# Mutating a minibinder against a DegV family protein

Our target is an EDD domain protein of the DegV family, from Bacillota.

Target sequence: MAVKIIVGSTADVPKKVKERLIVVPLSVHFGDEEFMDGVTITHDEFYTKLENSLISPTTSQPSPMAFREKYEEVVKNGDSAVVITISSEFSGTYQSAVMGAKGLEDKVFVIDSKTASIGEGILCELALRLADEGTSAEKIVEILEKKRESVVVVALLDTLEYLLRGGRISKTSATIGKILSIKVVLTIKDGEIIPLGKARGIKNGNNLLTQEIEKVGGVDFNMPLLTGYTGTDDETIKKYILDAKNIWENNMEKPDYVCLGSVIGTHAGPGALGVAFFKR

Starting binder: SELERARAEEERAYARFMRRVARFERRERDDPGMPEADREAMLNRAHDAVLVYLHARGRRAKAQVRAAR

Computed backbone of the complex, before any changes:
Amino acid sequence: MAVKIIVGSTADVPKKVKERLIVVPLSVHFGDEEFMDGVTITHDEFYTKLENSLISPTTSQPSPMAFREKYEEVVKNGDSAVVITISSEFSGTYQSAVMGAKGLEDKVFVIDSKTASIGEGILCELALRLADEGTSAEKIVEILEKKRESVVVVALLDTLEYLLRGGRISKTSATIGKILSIKVVLTIKDGEIIPLGKARGIKNGNNLLTQEIEKVGGVDFNMPLLTGYTGTDDETIKKYILDAKNIWENNMEKPDYVCLGSVIGTHAGPGALGVAFFKR
Amino acid sequence: SELERARAEEERAYARFMRRVARFERRERDDPGMPEADREAMLNRAHDAVLVYLHARGRRAKAQVRAAR
């Protein structure tokens, strides 16, 4: 009996990790155009469309049936499943996953990650590690439910434009445009986006991001760690990893980085950086 | 209700931000020689207001998801 890890496409992980996961894609909508996240639209295509679009895309959660189909394949093979979803505070995906598991609860265990993107990613990496060690699906979920309280995601946004796009603030003056170009460090807690500070320029933004990582508890290097970027250009995250080497140099050469998917990309816009870690 | 309160908070934060923008625009128009320190202070107050609005909008979005459950 193997333990399979099932995720929504909102989980952002390195390619080698993603190949070990069963992915249930969400739908991305640019007006009347509909795409299956990671199936009919790549991250690069998403960011190109995002930058060229006058309106914010929307997303639709996977149906209970989309999850059920994956569960039935796993259970039919004599396996069990751990299902990790984006925070229920952001999306109905958790409820869809739970509804899809009706009648399969002895083999299919669903957890609300209470986080997003690379935060989901490090929980997935922990789940895979535990599965490799022979841990049962039920015990994996129990461990993840405790450890999700230690997950921290901190992001440095290049601009507030995309985060505020669907509201009343967009493009009413040149002054508003200048204000929205300020760099902001924020975190996600209890379904809220919480600004932690603001900075002018890339160097000061990177320094602020590093300071906030330490302030919220610092990194537990015995646990998974991921970094990421939004947009089509990874130079900014590579520079941050090098500039922030004091965080990890005594514990590892450098962390992995990934391109962040459509959910974070819609809200953060291109040019953002993120770090997900377990604090201790 | 939680959603009604969150909407009201969002509206107040939006209005405060727009007032700070308008003050800055008026000052620039009416005093083009304004000291740089005054200009920076006004921009900083507008930055603080937009962060408050961002947070209030996030709380309203969260309340909206909860109401739909």

Every structure and binding effect here is inferred by computation, not measured.

## 1. Positions 39 and 59

We begin with R to Y at position 39 and R to D at position 59. The binder's R39 sits near the target's like-charged K178, and its R59 rests against target E192. What this pair produces is essentially unaltered predicted binding, so we keep the parent. Y39 only grazes K178, while D59 puts a negative charge beside E192. We may have traded one repulsion for another.

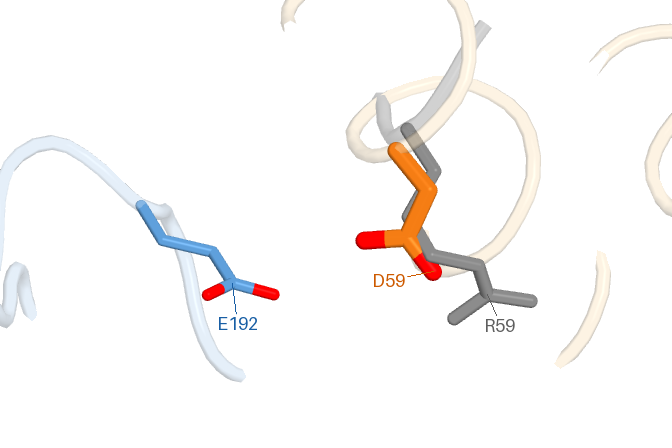
R to D at position 59 beside E192, with the old side chain gray, the new one orange and the target blue. The close-ups each come from a single predicted structure, whose polar contacts are dashed; the discussion ignores those that don't recur across predictions.

## 2. Positions 54 and 62

Next come L to A at position 54, which touches target L163, and K to H at position 62, which bonds to target E192 and the D190 backbone. With both in place, predicted binding is about the same as for the parent, which stays. A54 hardly reaches the target, and H62 hydrogen-bonds to target E89 instead, perhaps offsetting the losses.

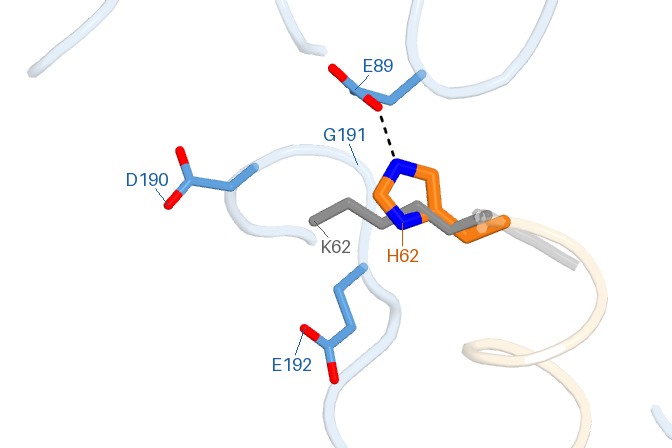
K to H at position 62, with target E89, D190, G191 and E192.

## 3. Position 46

Now take A to W at position 46, where alanine meets target I179. Predicted affinity turns out lower, and we drop the mutant. Tryptophan reaches target T175 as well as I179, but binder V21 loses T175. The large ring probably crowds this spot.

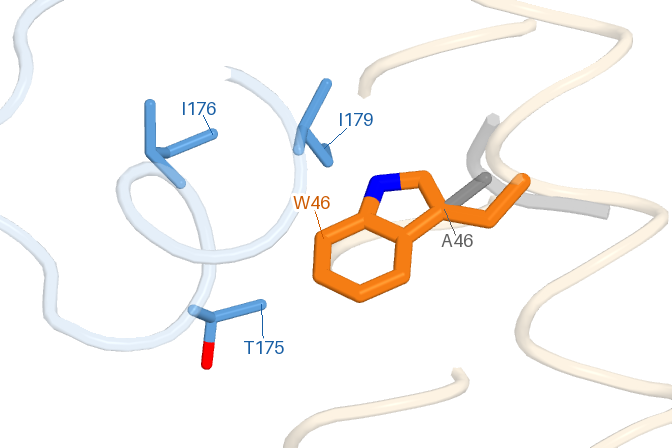
A to W at position 46, with target T175, I176 and I179.

## 4. Positions 44 and 54

Here we have N to S at position 44, which hydrogen-bonds to target K198, and L to I at position 54, against target L163. What these mutations produce is tighter predicted binding, and this becomes the parent. S44 keeps the K198 bonds, while I54 touches target L160, L163 and L164. Isoleucine's branching may suit this leucine cluster, though we cannot separate the two mutations.

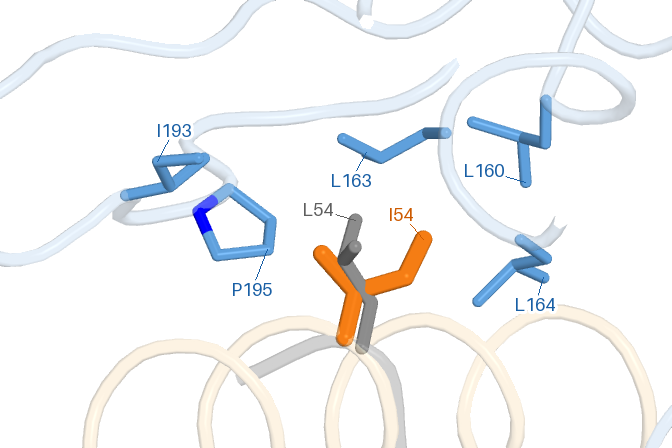
L to I at position 54, with target L160, L163, L164, I193 and P195.

## 5. Positions 51 and 55

Consider L to Y at position 51 and H to W at position 55. The leucine lies against target V184, P195 and K198; the histidine touches P195 and hydrogen-bonds to target E192. With both in place, modelled binding is weaker than for the parent. Y51 now meets target L160 and P195, and W55 meets target I193, giving up the E192 bond. Together, the rings may be too bulky.

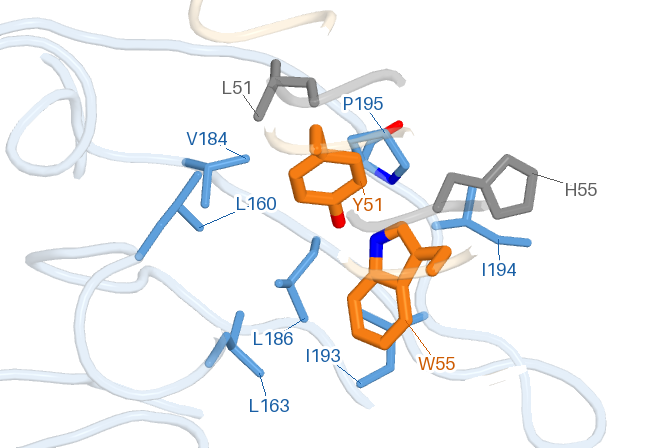
L to Y at position 51 and H to W at position 55, near target L160, V184, I193 and P195.

## 6. Positions 17 and 28

On the binder's first helix, we try F to A at position 17, which contacts target I169 and I179, and E to D at position 28, which pairs with target K178. Computed affinity turns out lower. A17 only brushes I169, and D28 has no steady partner. Both side chains seem too short, and either could be responsible.

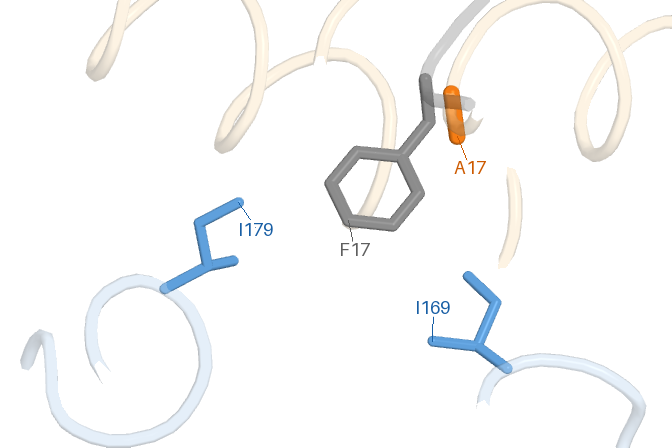
F to A at position 17, with target I169 and I179.

## 7. Positions 25 and 62

This mutant has E to H at position 25 and K to R at position 62. The glutamate hydrogen-bonds to target S173 and T175; the lysine engages target D190, G191 and E192. What the pair produces is weaker predicted binding. H25 keeps only T175, R62 scarcely meets the target, and binder R66 loses its salt bridge to target E89. Lost polar contacts at either site could explain it.

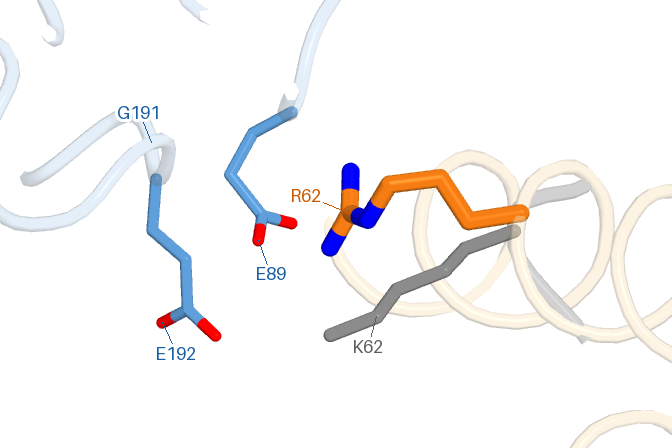
K to R at position 62, with the old binder laid onto the new pose near target E89, G191 and E192.

## 8. Position 11

What about E to D at position 11, which forms a salt bridge with target R168? With aspartate in place, predicted binding is about the same as for the parent, which we keep. The bridge survives, suggesting that the flexible arginine accommodates a shorter partner.

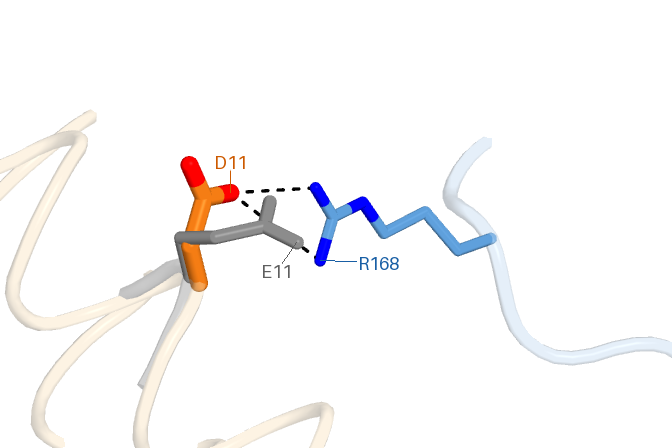
E to D at position 11, with target R168.

## 9. Positions 46 and 48

Now we pair A to R at position 46, against target I179, with D to T at position 48, a charge partner of target K198. Predicted affinity turns out far lower. The binder cannot be placed reliably, so we have no new contacts to read. A long, charged side chain beside I179 may fit poorly, and threonine cannot keep the salt bridge.

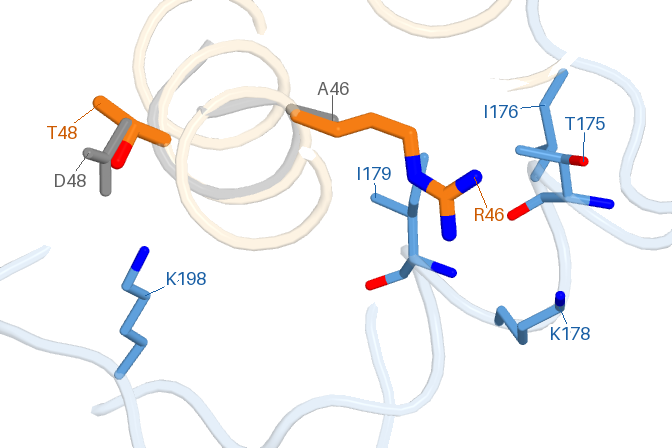
A to R at position 46 and D to T at position 48, laid onto the parent's pose near target K178, I179 and K198.

## 10. Positions 47 and 55

Take H to V at position 47, which contacts target I179, I182 and K198, and H to F at position 55, which contacts target E192 and P195. What they produce is roughly unaltered computed binding, so the parent stays. V47 keeps the same neighbours, while F55 loses the E192 hydrogen bond and lies against target I193 and P195. Nonpolar contact may compensate for that bond.

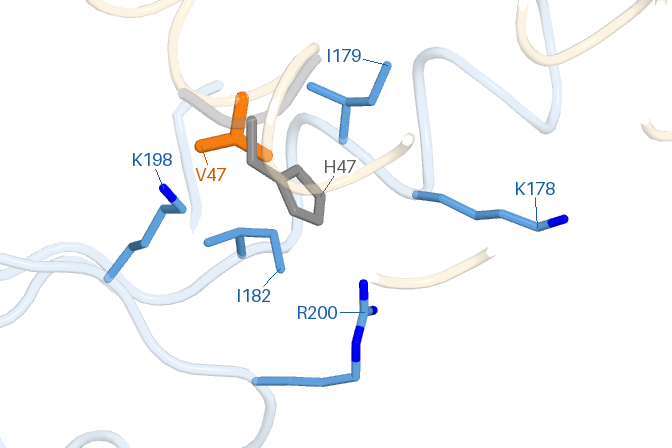
H to V at position 47, with target I179, I182 and K198.

## 11. Positions 17 and 44

Here we combine F to Y at position 17, against target I169 and I179, with S to N at position 44, which bonds to target K198. With both in place, predicted binding is far weaker than for the parent. Y17 merely skims target I176 and L180, binder Y14 and Y53 lose I169, and N44 keeps only a backbone bond to K198. The starting design accommodates asparagine, so I suspect the hydroxyl in a nonpolar site, although it is not tested alone.

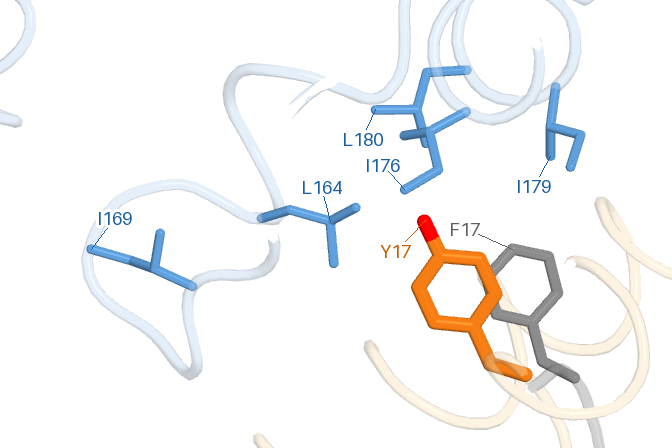
F to Y at position 17, with target I169, I176, I179 and L180.

## 12. Position 44

Next is S to D at position 44, where serine hydrogen-bonds to target K198. Modelled affinity turns out essentially unchanged, and we keep serine. D44 forms a salt bridge with K198, but binder E28 loses its bridge to target K178, so the effects may cancel.

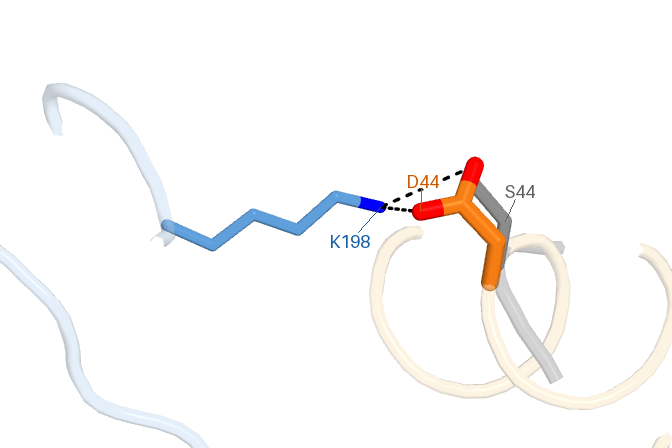
S to D at position 44, with target K198.

## 13. Position 57

Consider R to M at position 57, where arginine leans on target L164 and bonds to its backbone. What this mutation produces is tighter predicted binding, giving us a new parent. M57 lies against target L163 and L164, and binder E40 gains a salt bridge with target R200. An uncharged, greasy side chain plausibly suits these leucines well enough to outweigh the lost hydrogen bond.

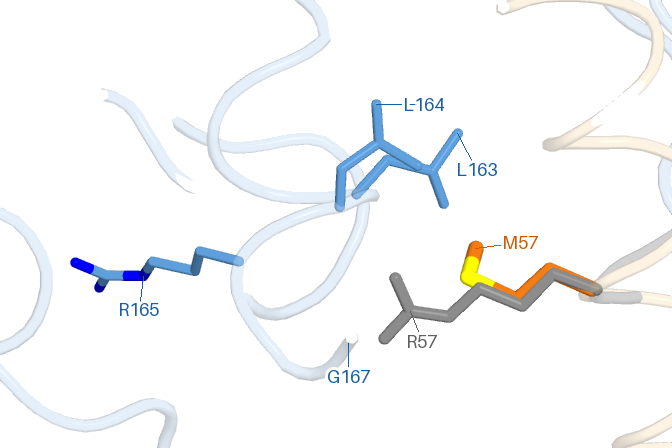
R to M at position 57, with target L163, L164, R165 and G167.

## 14. Positions 25 and 62

We try E to H at position 25, which in this parent simply touches target T175, and K to H at position 62, which engages target D190, G191 and E192. With both in place, expected binding is weaker than for the parent. H25 hydrogen-bonds to T175, and H62 exchanges the E192 salt bridge for a hydrogen bond to target E89. Both mutants carrying H25 fare worse, while H62 is tolerated in mutant 2. That hints at position 25 without isolating it.

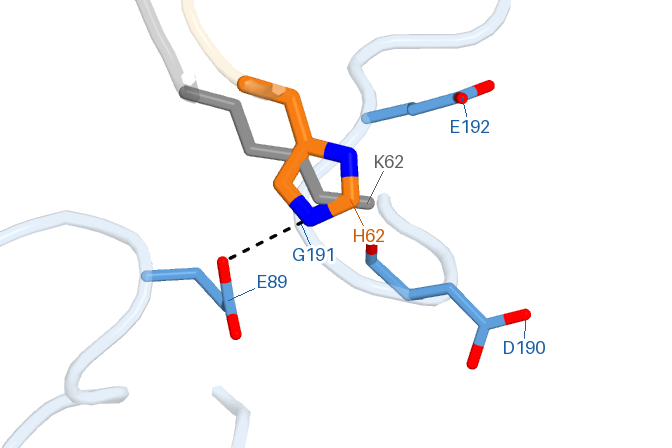
K to H at position 62, with target E89, D190, G191 and E192.

## 15. Positions 47 and 60

Now take H to E at position 47, against target I179, I182 and K198, and R to Y at position 60, which has no steady target contact. Predicted affinity turns out higher, and we keep both. E47 retains those neighbours and adds salt bridges to target K198 and R200, while Y60 also finds no lasting partner. Charge pairing is the likelier explanation, though we cannot exclude a contribution from Y60.

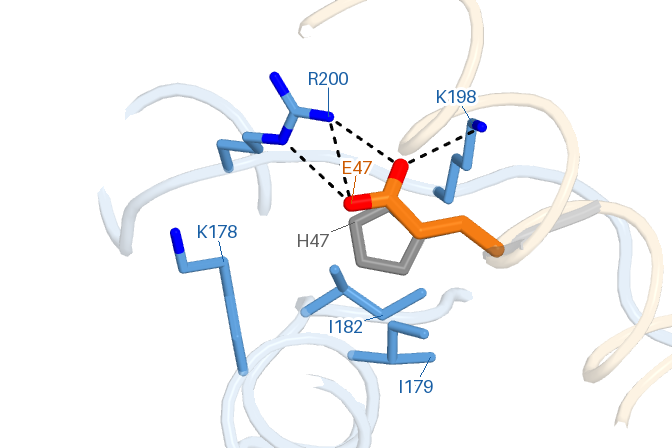
H to E at position 47, with target I179, I182, K198 and R200.

## What the predictions favor

Our best design carries S44, E47, I54, M57 and Y60, from mutants 4, 13 and 15, and its predicted binding is far better than the starting binder's.

Final binder: SELERARAEEERAYARFMRRVARFERRERDDPGMPEADREAMLSRAEDAVLVYIHAMGRYAKAQVRAAR

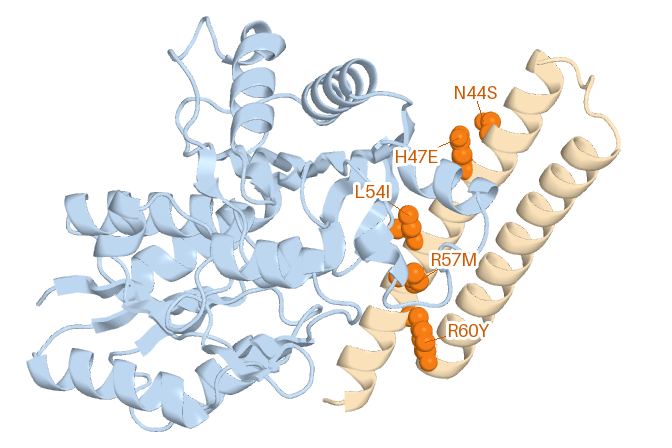
The final complex, with the target pale blue, the binder pale orange and side chains that differ from the start as orange spheres.

So what does this target want? The predictions favor a closely fitting nonpolar core: phenylalanine at binder position 17 against target I169 and I179, leucine at 51 against target V184 and P195, and isoleucine at 54 and methionine at 57 on the target's leucine cluster.

Around that core, they favor complementary charges. Acidic residues at binder positions 40, 47 and 48 face target K198 and R200, either acid at 11 meets target R168, and lysine at 62 meets target E192. Glutamate at 25 supplies hydrogen bonds to target S173 and T175.

They disfavor bulk at binder position 46. On the less certain evidence of paired mutations, they also argue against shrinking F17 or giving it a hydroxyl, placing histidine at 25, and enlarging 51 and 55 together.